User: The target is lactoylglutathione lyase from Roseivirga.

Target sequence: MGNLMSKPIKKKPKQPILNWFEIPVLDLQRAVAFFNHVYDVQLEIIGTTEYAMAMLPTDTGVGGALVMGQGCIPSETGVLIYLNAVDDMEVMLERIEQAGGRVIMRKTIISDDSGYFSLFIDSEGNKLALHSNI

Starting minibinder: SKEKEIQKELKKKRKEFIKALRAGDPAAEALLLELAEFMAENKFSLYDKFYFLNLVKMYQAPFPDDIEFEKEIEKYLKKIFSQ

All structures and outcomes here come from computation, not experiment.

For the first step, is L46M/M58G in the binder beneficial, detrimental or neutral?

Expert: Detrimental, by prediction. Binder M46 meets target N19 as leucine did. Binder M58 lay against target I46, G47, Y51 and M53, whereas glycine offers only a backbone hydrogen bond to target T48. The lost nonpolar contact is the likelier cost, though neither substitution is isolated.

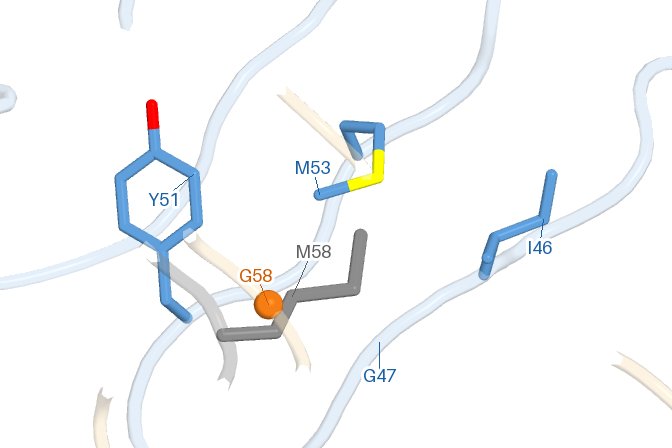
M58G near target I46, G47, Y51 and M53, with the old side chain gray, the new residue orange and the target blue. These views use one predicted model apiece and draw its polar contacts as dashes; the description keeps to bonds found in a majority of the models.

User: Does L46S/K57F favour or disfavour binding?

Expert: It strongly disfavours predicted binding. Binder L46 touched target N19, and binder K57 rested against target Y51. Serine shrinks one side chain and phenylalanine removes the other's charge, but the variant cannot be placed reliably, so its contacts are unknown.

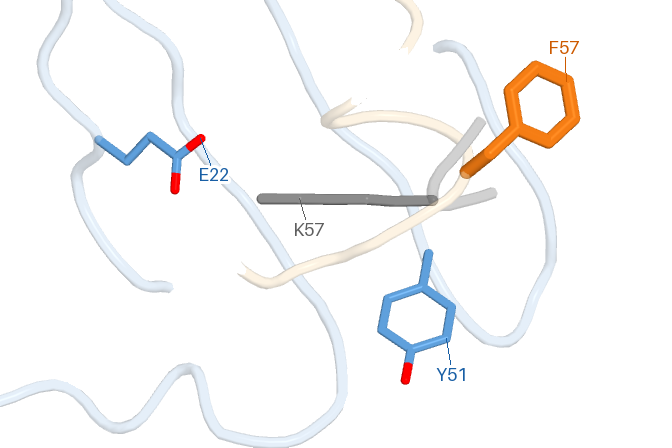
K57F beside target E22 and Y51.

User: Is F50T/N54I a gain, a loss or neutral?

Expert: A large predicted loss, with no dependable bound structure. Binder F50 lay against target W20, while binder N54 hydrogen-bonded to target E22 and Y51. Threonine lacks the aromatic ring and isoleucine's side chain cannot hydrogen-bond, so either could be responsible.

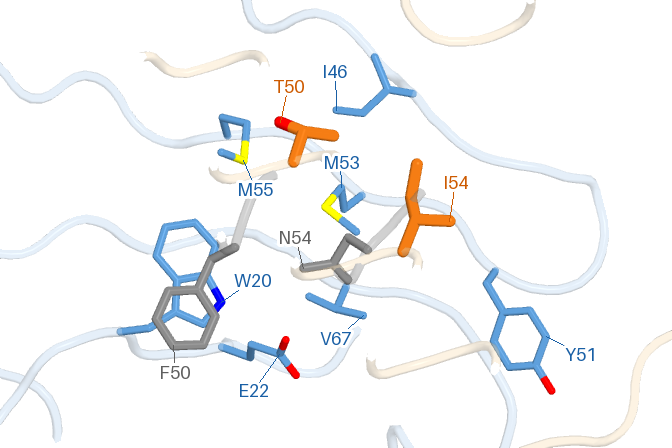
F50T/N54I among target W20, E22, Y51 and M53.

User: Is binding preserved with Y51M/A61H?

Expert: No, it is predicted to fall sharply. Binder Y51 covered the hydrophobic target residues I46, M53 and M55, and binder A61 sat against target E50. Losing the ring or crowding the alanine's site might explain this, but the variant's placement is uncertain.

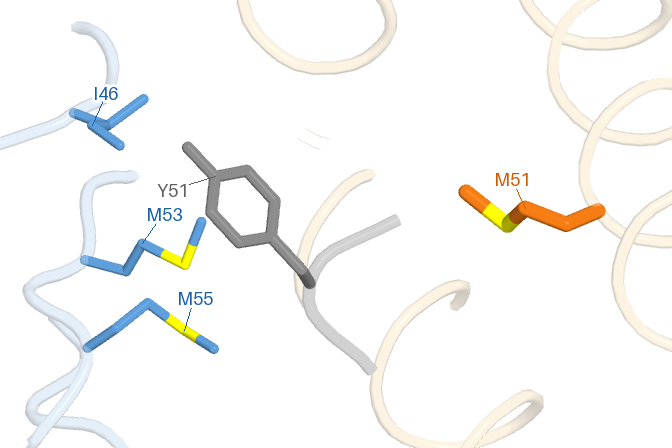
Y51M, laid onto the earlier design's pose, with target I46, M53 and M55.

User: Does L21W/P62V bind more tightly than the best design so far?

Expert: No, about as tightly in the prediction, so the starting design stays. Binder W21 meets target T48 just as leucine did. Binder V62 makes fuller contact with target E50 than proline, while binder Y51 loses target M53.

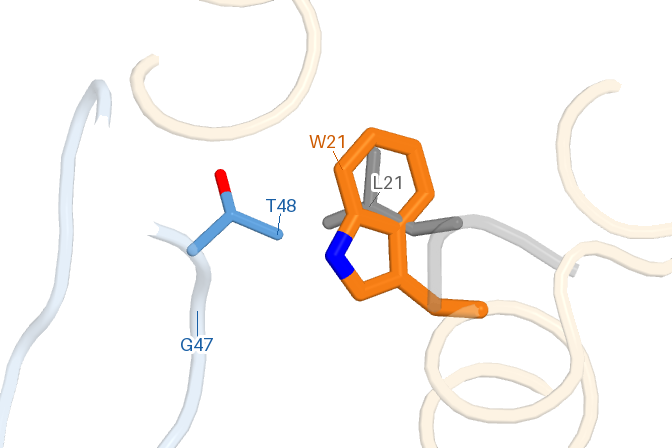
L21W beside target G47 and T48.

User: Which way does affinity move with Y47R/N54H?

Expert: Steeply downward, as modelled. Binder Y47 lay against target W20, M55 and T58, a largely nonpolar surface that may suit arginine poorly. Histidine may not reproduce binder N54's bonds to target E22 and Y51. No reliable bound arrangement emerges to check either idea.

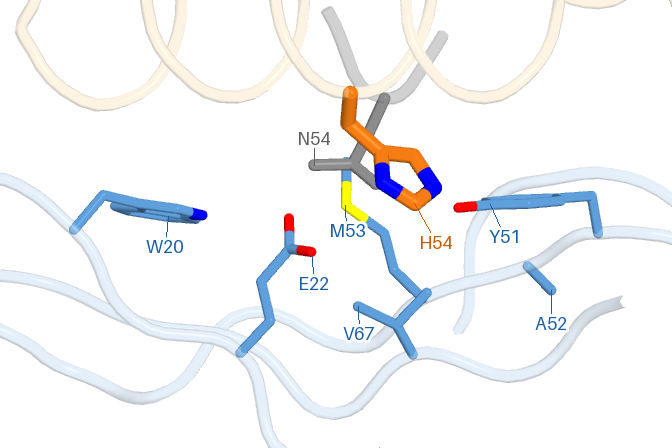
N54H among target W20, E22, Y51 and M53.

User: Which label fits A27K/Y47N: beneficial, detrimental or neutral?

Expert: Beneficial, by prediction, and both substitutions carry forward. Binder position 47 trades tyrosine's contacts with target W20, M55 and T58 for hydrogen bonds to the backbone of target G61 and G63. A short amide plausibly suits this loop, where glycines leave the backbone accessible. Binder position 27 has no consistent contact before or after, though it could contribute indirectly.

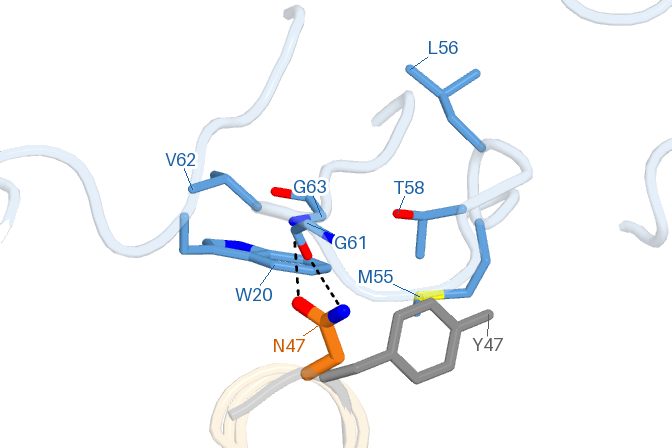
Y47N with target W20, M55, T58, G61 and G63.

User: Does I18V/P62V favour or disfavour binding?

Expert: It favours predicted binding, and both are kept. In the binder's first helix, the smaller V18 retains contact with target I46, while binder V62, like proline, only grazes the target. Binder R22 gains a hydrogen bond to the target G47 backbone, and binder N54 settles against target Y51, suggesting a subtle repositioning.

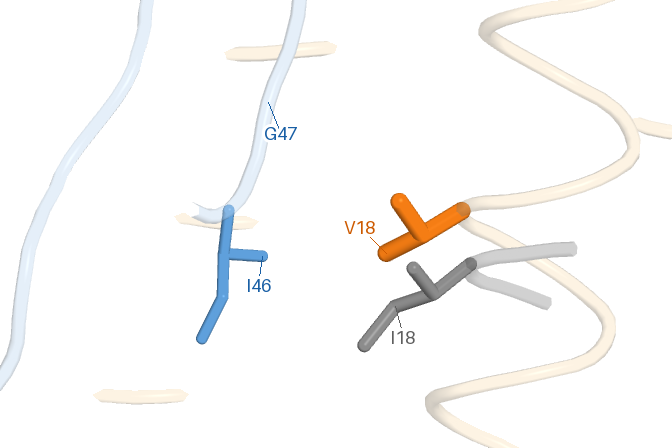
I18V beside target I46 and G47.

User: Gain, loss or neutral for F50V/Y51L?

Expert: A large computed loss. Binder V50 still touches target W20, and binder L51 keeps target M53 and M55 but no longer reaches I46. Binder N47 also loses its bond to target G63. The smaller side chains probably cover this hydrophobic surface less well than the rings did.

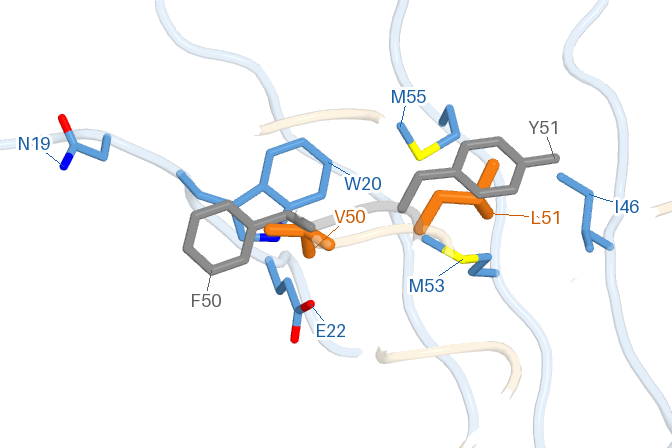
F50V/Y51L with target W20, I46, M53 and M55.

User: Does K8A/R14A preserve binding?

Expert: Binding is predicted to be preserved and improved, so both join the best design so far. Neither original side chain held a steady contact, and binder A14 only brushes target I46. Nearby, binder K15 gains a salt bridge to target E44 and binder V18 reaches target G47. Trimming long, positive side chains may let the first helix sit better.

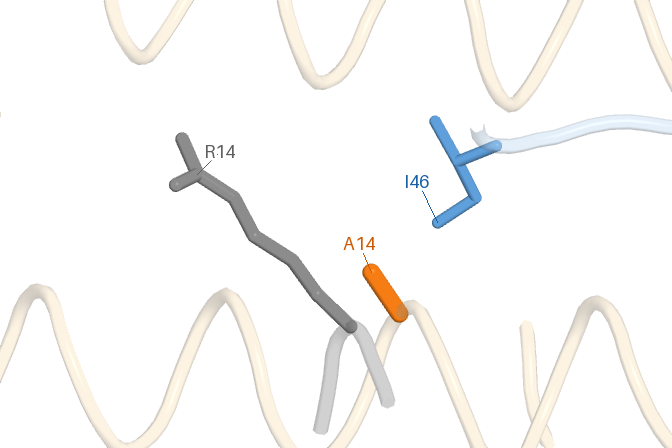
R14A near target I46.

User: Does A14R/L46K bind more tightly than that design?

Expert: No, it is expected to bind less tightly. Binder K46 keeps leucine's contact with target N19 and adds a hydrogen bond. However, the salt bridge to target E44 disappears, along with binder V18's contact with target G47 and binder N47's bond to target G61. This mirrors the previous step, implicating the restored arginine without clearing the lysine.

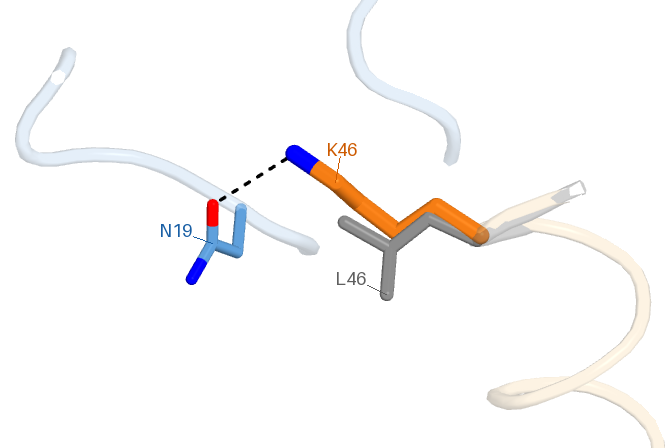
L46K beside target N19.

User: Where does affinity go with N47Q/A61I?

Expert: Downward, in the prediction. Binder Q47 rests against target W20, M55 and T58 but lacks asparagine's bonds to target G61 and G63, perhaps because the extra methylene misplaces the amide. Binder I61 keeps target E50 and adds target Y51, with an effect that cannot be separated.

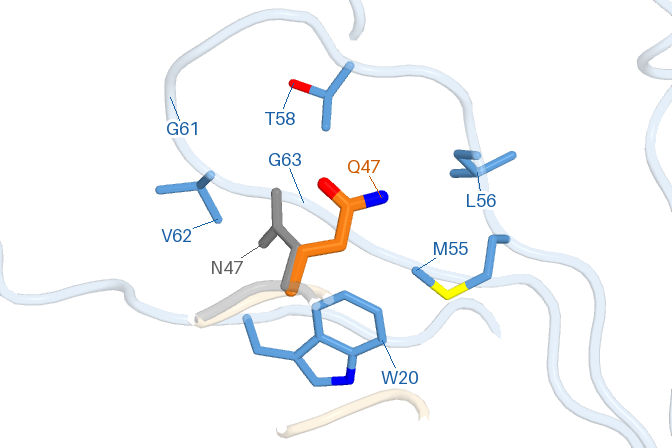
N47Q with target W20, M55, T58, G61 and G63.

User: Is N54L/L55F beneficial, detrimental or neutral?

Expert: Detrimental, as computed. Binder F55 engages target I46 and M53, which leucine only skimmed. Binder L54 keeps target M53 but gives up the hydrogen bonds to target E22 and Y51. Added hydrophobic contact apparently does not make up for leaving those polar groups without their partner.

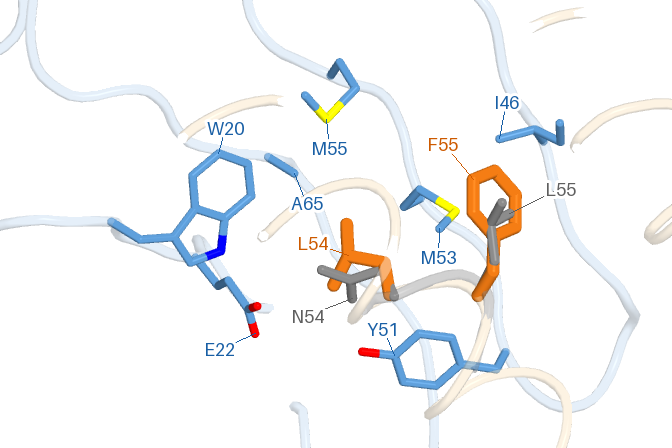
N54L/L55F among target E22, I46, Y51 and M53.

User: Is binding favoured or disfavoured by R22F/L46K?

Expert: Disfavoured, by prediction. Binder F22 still touches target T48 but cannot donate arginine's hydrogen bond to the target G47 backbone. Binder K46 again bonds to target N19. Either the lost bond or the lysine could account for the decline.

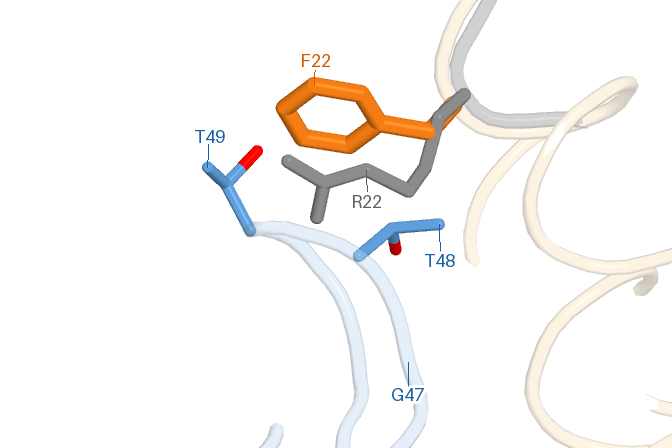
R22F beside target G47, T48 and T49.

User: Is L46H/N47Y a gain, a loss or neutral?

Expert: A predicted loss. Binder H46 loses steady contact with target N19. Binder Y47 returns to target W20, M55 and T58 and bonds to the target L56 backbone, but forfeits target G61 and G63. That fits a preference for asparagine, although histidine may share the blame.

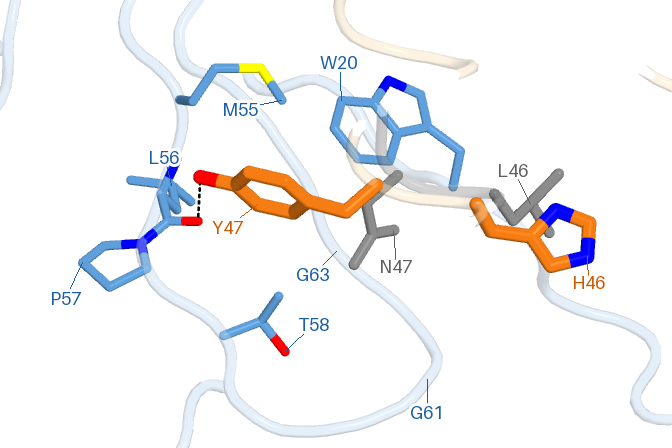
L46H/N47Y with target W20, M55, L56, T58, G61 and G63.

User: Is binding preserved in R22L/L46Y?

Expert: No, modelled binding is reduced. Binder Y46 maintains contact with target N19. Binder L22, like phenylalanine earlier, keeps target T48 but loses the bond to target G47, again suggesting that nonpolar contact alone is insufficient there.

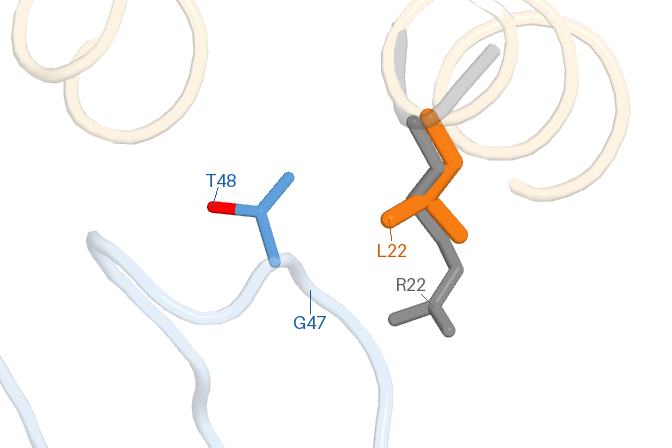
R22L beside target G47 and T48.

User: Does F50M/A61L bind more tightly than the best design so far?

Expert: No, far less tightly by prediction. Binder F50 touched target N19 and W20, whereas methionine keeps only W20. Binder L61 meets target Y51 instead of E50, and binder N47 loses its bond to target G61. Every replacement of binder F50 accompanies a large drop, which points to its ring, though none is made alone.

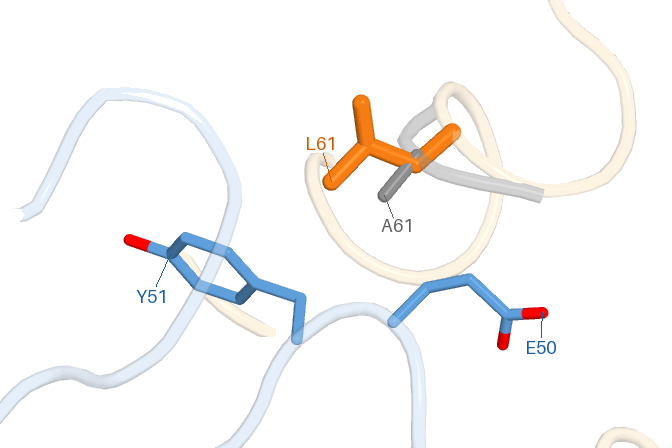
A61L beside target E50 and Y51.

User: Which design is best overall, and what does this target want?

Expert: The best carries K8A/R14A/I18V/A27K/Y47N/P62V and is predicted to bind far better than the start.

Final sequence: SKEKEIQAELKKKAKEFVKALRAGDPKAEALLLELAEFMAENKFSLNDKFYFLNLVKMYQAVFPDDIEFEKEIEKYLKKIFSQ

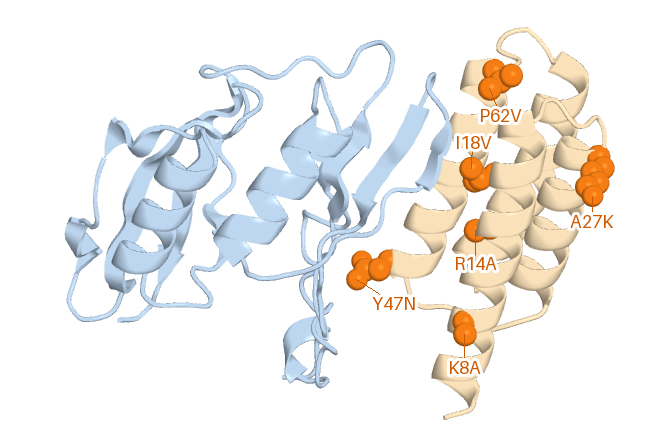
The final complex, with the target pale blue, the binder pale orange and side chains that differ from the start as orange spheres.

The predictions favour an interface carried mainly by the binder's third helix. It needs aromatic F50 against target W20, aromatic Y51 over target I46, M53 and M55, and a long nonpolar M58 against target I46, Y51 and M53. Short amides supply the polar fit: binder N47 bonds to the backbone of target G61 and G63, and binder N54 to target E22 and Y51. Binder K57 pairs with target E22.

On the first helix, the predictions favour small residues at binder positions 14 and 18, positive K15 facing target E44, and R22 donating a hydrogen bond to target G47.

They argue against replacing the binder's aromatics at 50 and 51, lengthening N47, or making 22 or 54 nonpolar. Nothing tried improves on binder L46 or the small A61. Because the substitutions all come in pairs, these preferences for individual positions remain inferences.